Side-chain changes in a minibinder against a bacterial DUF86 domain-containing protein

Target sequence: MSPSNVEITKHIFDEIEFILKQTSGIDFLTFSKDGVLQRAVIRSFEIIGEASKKLSVEFKSKYQAIPWKEMAGFRDVLIHDYFGVDIEIVWDIAENQIPKIEPQIKQLIDAEEGRSGQQERINY

Starting binder sequence: DEPIEGETPEERRRREIRQNIRYLELSLSAYGKFRATSPNPEIYEKHIAKREAALRRLKEALQ

The target site runs from Pro67 to Lys100. Its helices present hydrophobic Phe74, Val77, Ile89 and Ile93 among acidic Glu70, Asp76, Glu88 and Asp92, while a loop carries Asp81, Tyr82, Phe83 and Asp86. The 63-residue binder meets it with two helices and their connecting loop. All structures and binding outcomes here are computed, not measured. Each mutant is made from and compared with the template, the best design so far.

1. Does N20D+S27E+Y44W+L58S leave binding intact? Prediction: No, it impairs binding severely, and no reliable complex emerges. In the template, binder Asn20 and Leu58 rest on target Tyr82, Ser27 grazes target Val77, and Tyr44 hydrogen-bonds to target Asp92. Two new acids may suit this acidic surface poorly, but no single mutation can be blamed.

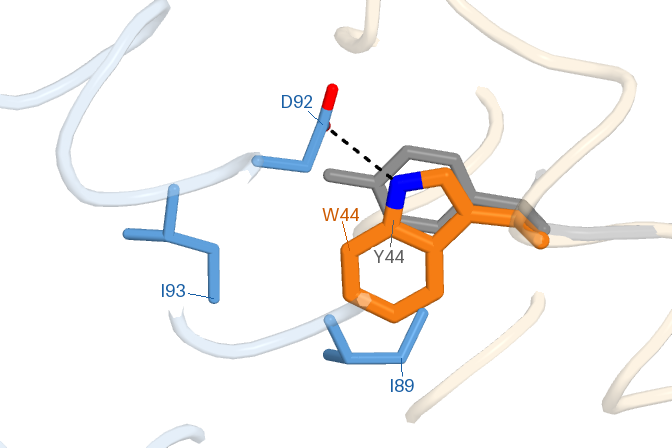
Y44W beside target Ile89, Asp92 and Ile93, with the old side chain gray, the new one orange and target residues blue. Here and below, any dashes link polar atoms that lie close in one sampled model; the description keeps to bonds found in a majority of the models.

2. What does Y31Q+F34V+R51Q+A54N do to affinity for the target? Prediction: It lowers it sharply, leaving the binder's placement uncertain. The mutant gives up two first-helix rings, Tyr31 on target Phe74, Val77 and Ile89, and Phe34 on target Glu70, Ile93 and Gln97. It also replaces Arg51 and Ala54 against the target loop. Lost aromatic packing plausibly contributes.

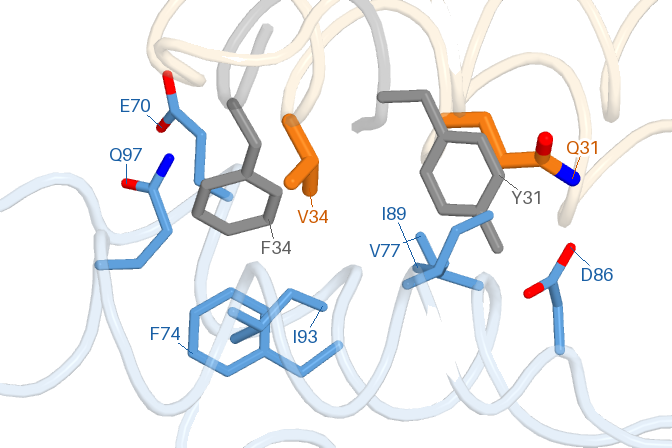
F34V and Y31Q near target Phe74, Val77, Ile89 and Ile93.

3. Is N40R an upgrade over the template for binding? Prediction: Yes, it's an upgrade, and it becomes the template. This binder loop position trades a hydrogen bond to target Asp92 for packing and a salt bridge with Glu88, which binder Ile43 now also touches. The long, positive side chain apparently outweighs the loss of binder Asn20 and Leu58 contacts with target Tyr82.

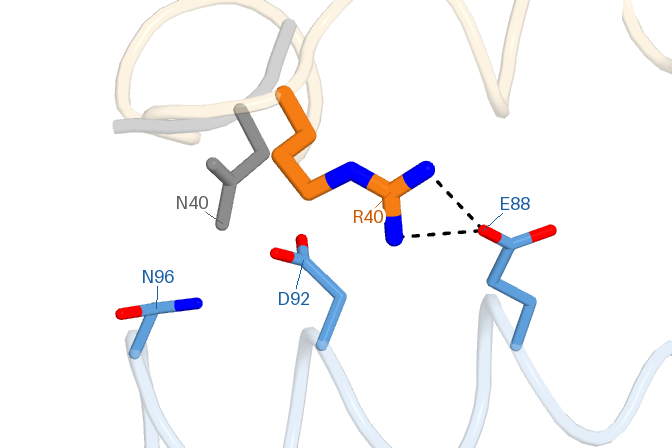
N40R with target Glu88, Asp92 and Asn96.

4. Would the R51E mutant be a stronger or a weaker candidate for binding? Prediction: Weaker, it seems, so the template stays. Arg51, on the binder's second helix, only brushes target Val77, whereas Glu51 lies against target Phe83. Binder Arg40 loses its packing with target Glu88. Reversing the charge near the acidic target loop may be the cost.

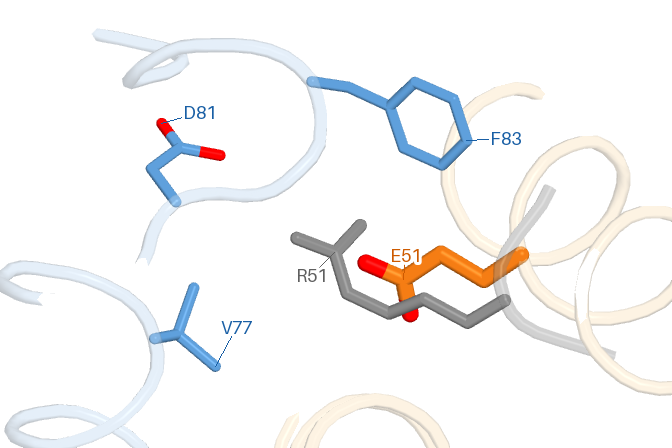
R51E with target Val77, Asp81 and Phe83.

5. Does the I43M mutant outperform the template at binding? Prediction: No, it underperforms. On the binder's second helix, methionine meets target Glu88, Ile89 and Asp92 just as isoleucine does. New polar contacts form elsewhere, but binder Arg40 loses its salt bridge to target Glu88, and binder Ala30 leaves target Gly73. Isoleucine's shape may seat this region better.

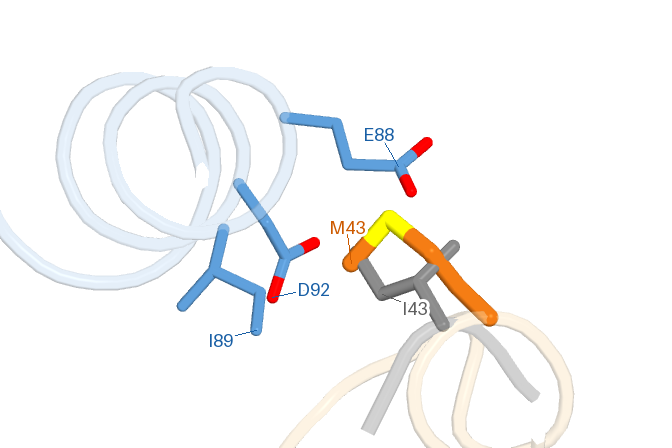
I43M with target Glu88, Ile89 and Asp92.

6. Does K33D+Y44K leave binding intact? Prediction: No, it impairs binding greatly, with no dependable bound arrangement. Aspartate replaces binder Lys33 beside target Glu70, inviting repulsion. Lys44 might complement target Asp92, but it lacks the ring that Tyr44 lays against target Ile89. Either mutation could be responsible.

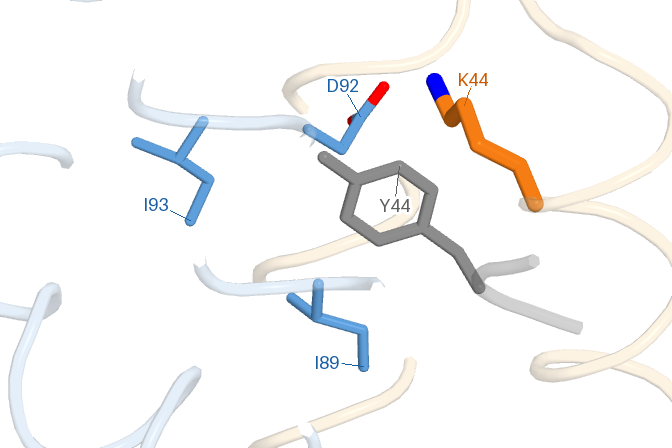
Y44K with target Ile89, Asp92 and Ile93.

7. What does S38E+R51L do to affinity? Prediction: It lowers it. Ser38 in the binder loop hydrogen-bonds to target Asp92, while Glu38 finds no lasting partner, perhaps because like charges repel. Leu51 settles against target Phe83, and the binder shifts, moving its Tyr23 from target Asp76 and His80 to Tyr82. The two mutations' effects cannot be separated.

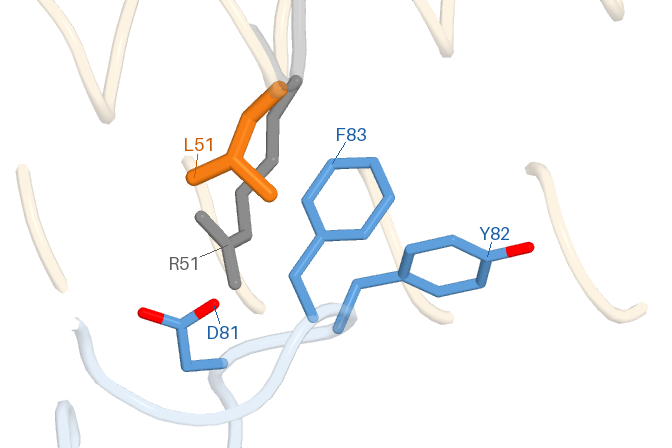
R51L near target Asp81, Tyr82 and Phe83, with the old binder laid onto the new pose.

8. Is K33F+F34Y an upgrade for binding? Prediction: Yes, it's an upgrade, and both first-helix mutations carry forward. Binder Phe33 keeps the contact with target Glu70 and adds Pro67, whose nonpolar ring suits an aromatic partner. Binder Tyr34 retains target Glu70, Ile93 and Gln97, but loses Phe74 and a backbone hydrogen bond to Gln97. The proline contact may help, though neither mutation is tested alone.

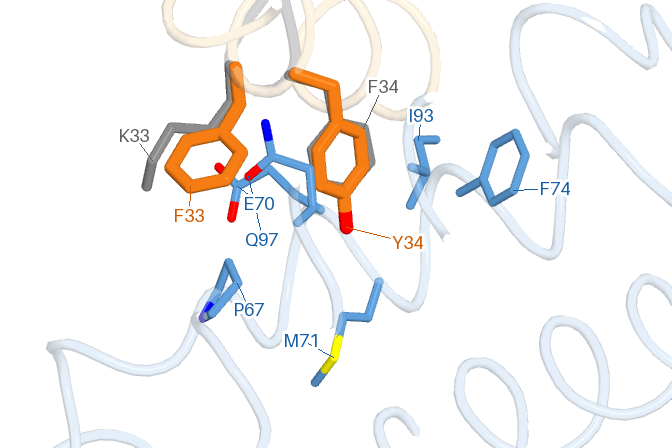
F34Y and K33F with target Pro67, Glu70, Ile93 and Gln97.

9. Would I43V make a stronger or a weaker candidate? Prediction: Weaker, it seems. Binder Val43 still touches target Glu88 and Asp92 but, one carbon smaller, no longer reaches Ile89. Together with the methionine result, this suggests that both reach and shape matter here.

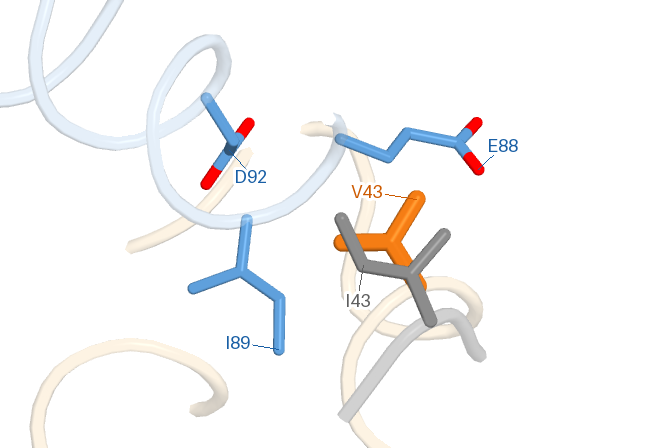
I43V with target Glu88, Ile89 and Asp92.

10. Does L26V+F33N+T37I+Y44R outperform the template? Prediction: No, it underperforms badly and cannot be placed with confidence. Binder Leu26 has little contact to lose, but the other mutations remove the ring on target Pro67, the threonine that hydrogen-bonds to target Gln97, and the tyrosine on target Ile89 and Asp92. Any of these could matter.

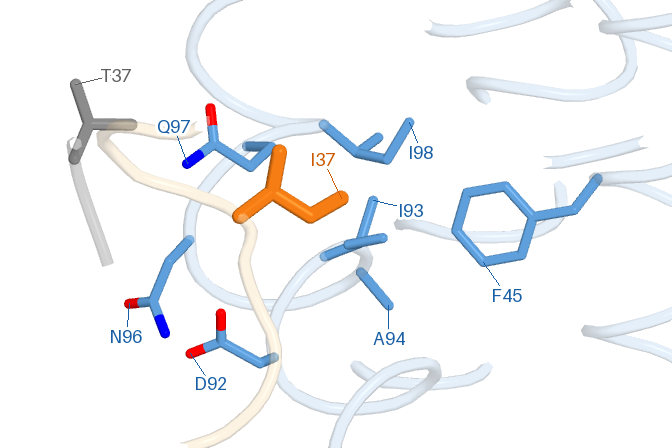
T37I near target Ile93, Asn96 and Gln97, with the mutant laid onto the earlier design's pose.

11. Does S38T leave binding intact? Prediction: Yes, essentially untouched, and the template keeps Ser38. Threonine also has a hydroxyl and preserves the hydrogen bond to target Asp92. Binder Thr37 gains a backbone hydrogen bond to target Lys100, with no evident benefit.

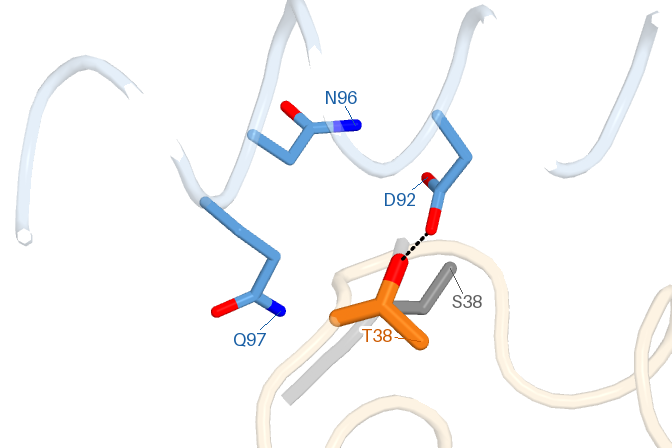
S38T with target Asp92, Asn96 and Gln97.

12. What does Y23G+F33M+Y34D+P39R do to affinity? Prediction: It lowers it steeply, and no trustworthy pose remains. The binder loses three rings that cover target Asp76, His80, Pro67, Glu70 and Ile93, plus a proline on target Asn96. Glycine may loosen the first helix, and Asp34 may be repelled by target Glu70.

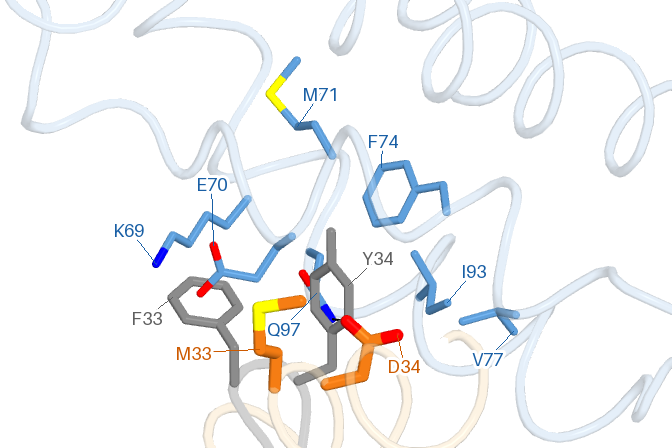
Y34D and F33M near target Glu70, Phe74, Ile93 and Gln97.

13. Is L26E+Y31R+I43V+R51S an upgrade? Prediction: No, it's a large downgrade, with the binding position unresolved. I43V is already unfavorable alone. In addition, Arg31 puts a charge where tyrosine covers target Phe74, Val77 and Ile89, Glu26 adds an acid near target Asp76, and Ser51 forfeits this template's salt bridge to target Asp81. The costs may accumulate.

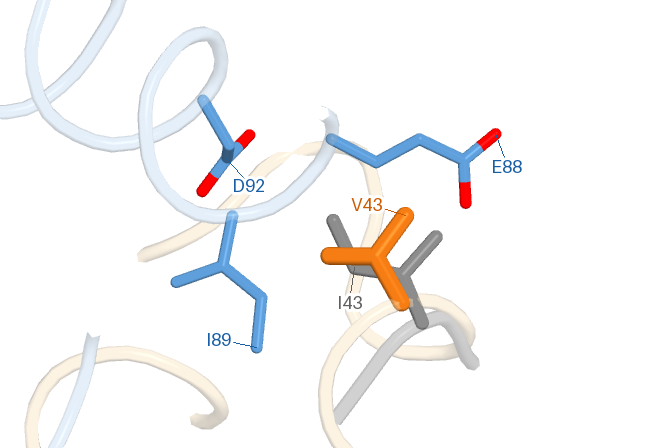
I43V beside target Glu88, Ile89 and Asp92.

14. Would L26T+Y31R+I43A+Y44W be a stronger or a weaker candidate? Prediction: Much weaker, it seems. In a shifted pose, binder Trp44 contacts target Val77, Ile89 and Ile93 and still hydrogen-bonds to Asp92. However, binder Arg31 keeps only Val77 of tyrosine's hydrophobic partners, Ala43 and Thr26 scarcely reach the target, and Arg40 loses its salt bridge. Tryptophan's broader packing evidently does not rescue the combination.

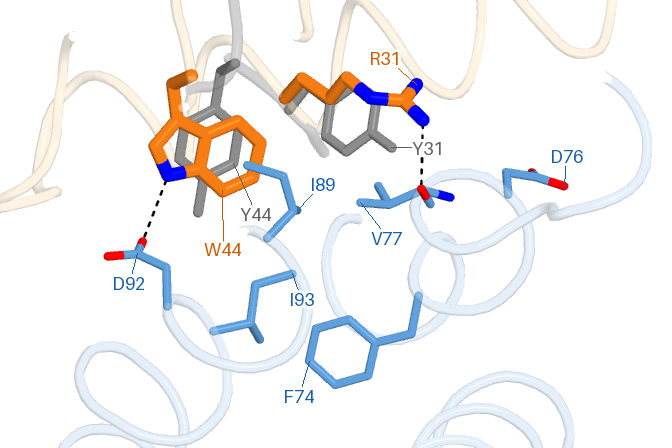
Y44W and Y31R with target Phe74, Val77, Ile89, Asp92 and Ile93.

15. Does Y23N+L26V+A30V+S38T outperform the template? Prediction: Yes, it outperforms, and all four mutations carry forward. On the binder's first helix, Val30 gives up alanine's contact with target Glu70, keeps Gly73 and gains Phe74 and Val77. Val26 fits against target Gly73, which leucine only skims. Asn23 loses target Asp76 but hydrogen-bonds to the backbone of His80, and binder Ser27 gains a hydrogen bond to target Asp81. Since S38T alone is neutral, the helix mutations probably supply the gain, perhaps with the valines filling the space over the glycine.

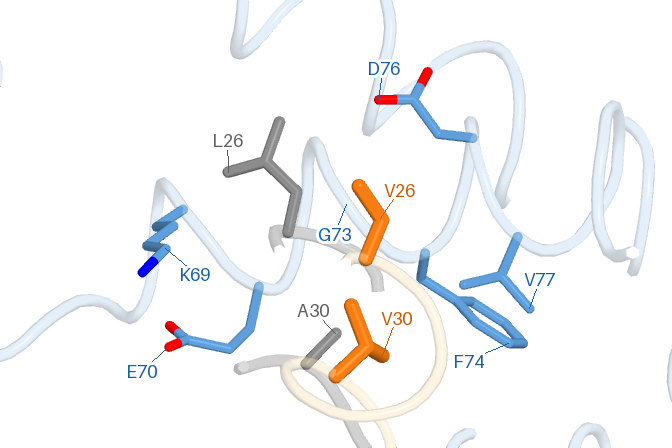
A30V and L26V with target Gly73, Phe74, Asp76 and Val77.

16. Does V30T+Y31H+P39H+R40H leave binding intact? Prediction: No, it impairs binding, and the template stays. Binder Thr30 and His31 keep the same partners but bring polar atoms to a hydrophobic patch. His39 loosens the contact with target Asn96, and His40 loses the salt bridge to target Glu88. That loss fits the N40R result, although it is not isolated here.

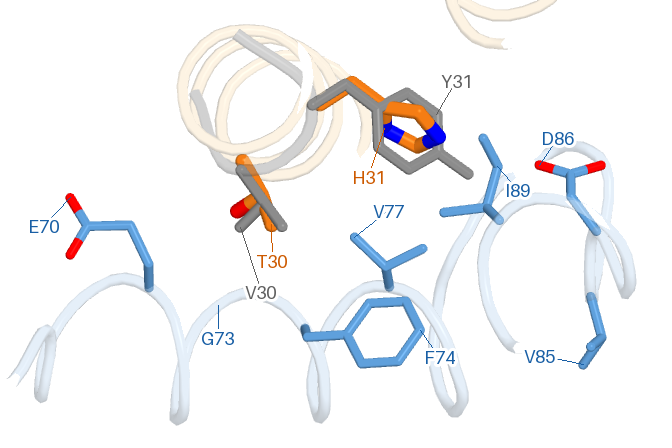
V30T and Y31H with target Gly73, Phe74, Val77 and Ile89.

The best design overall is mutant 15, which carries Y23N+L26V+A30V+K33F+F34Y+S38T+N40R and is predicted to bind far better than the start, with a confidently modelled interface.

Final sequence: DEPIEGETPEERRRREIRQNIRNLEVSLSVYGFYRATTPRPEIYEKHIAKREAALRRLKEALQ

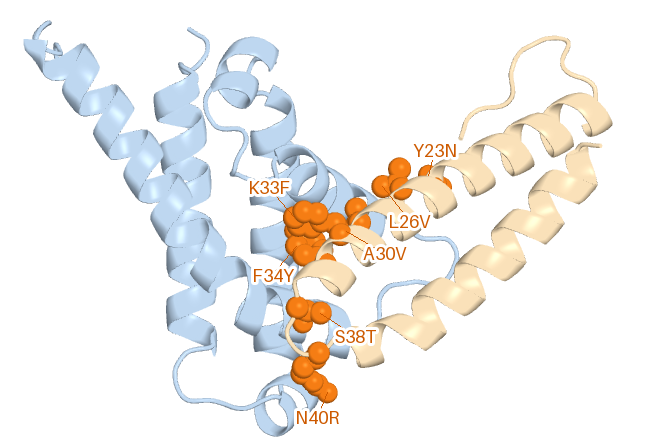
The final complex, with the target pale blue, the binder pale orange and side chains that differ from the start as orange spheres.

What does this target want from a binder? On the binder's first helix, the predictions favor compact hydrophobic side chains at 26 and 30 over target Gly73, Tyr31 against target Val77 and Ile89, and aromatics at 33 and 34 toward target Pro67, Glu70 and Ile93. Small polar residues at binder 23 and 27 supply hydrogen bonds to target His80 and Asp81. These preferences rest on combined mutations.

Single mutations give clearer support to binder Arg40, paired with target Glu88, and to Ile43, reaching target Ile89. Serine and threonine serve equally at binder 38. The favored design also retains Tyr44 at target Ile89 and Asp92, and Arg51 at target Asp81 and Phe83.

The predictions argue against methionine or valine at binder 43 and glutamate at 51. With less certainty about individual causes, they also disfavor adding other acids toward this acidic site, replacing binder Tyr31 or Tyr44, and removing the ring at 34.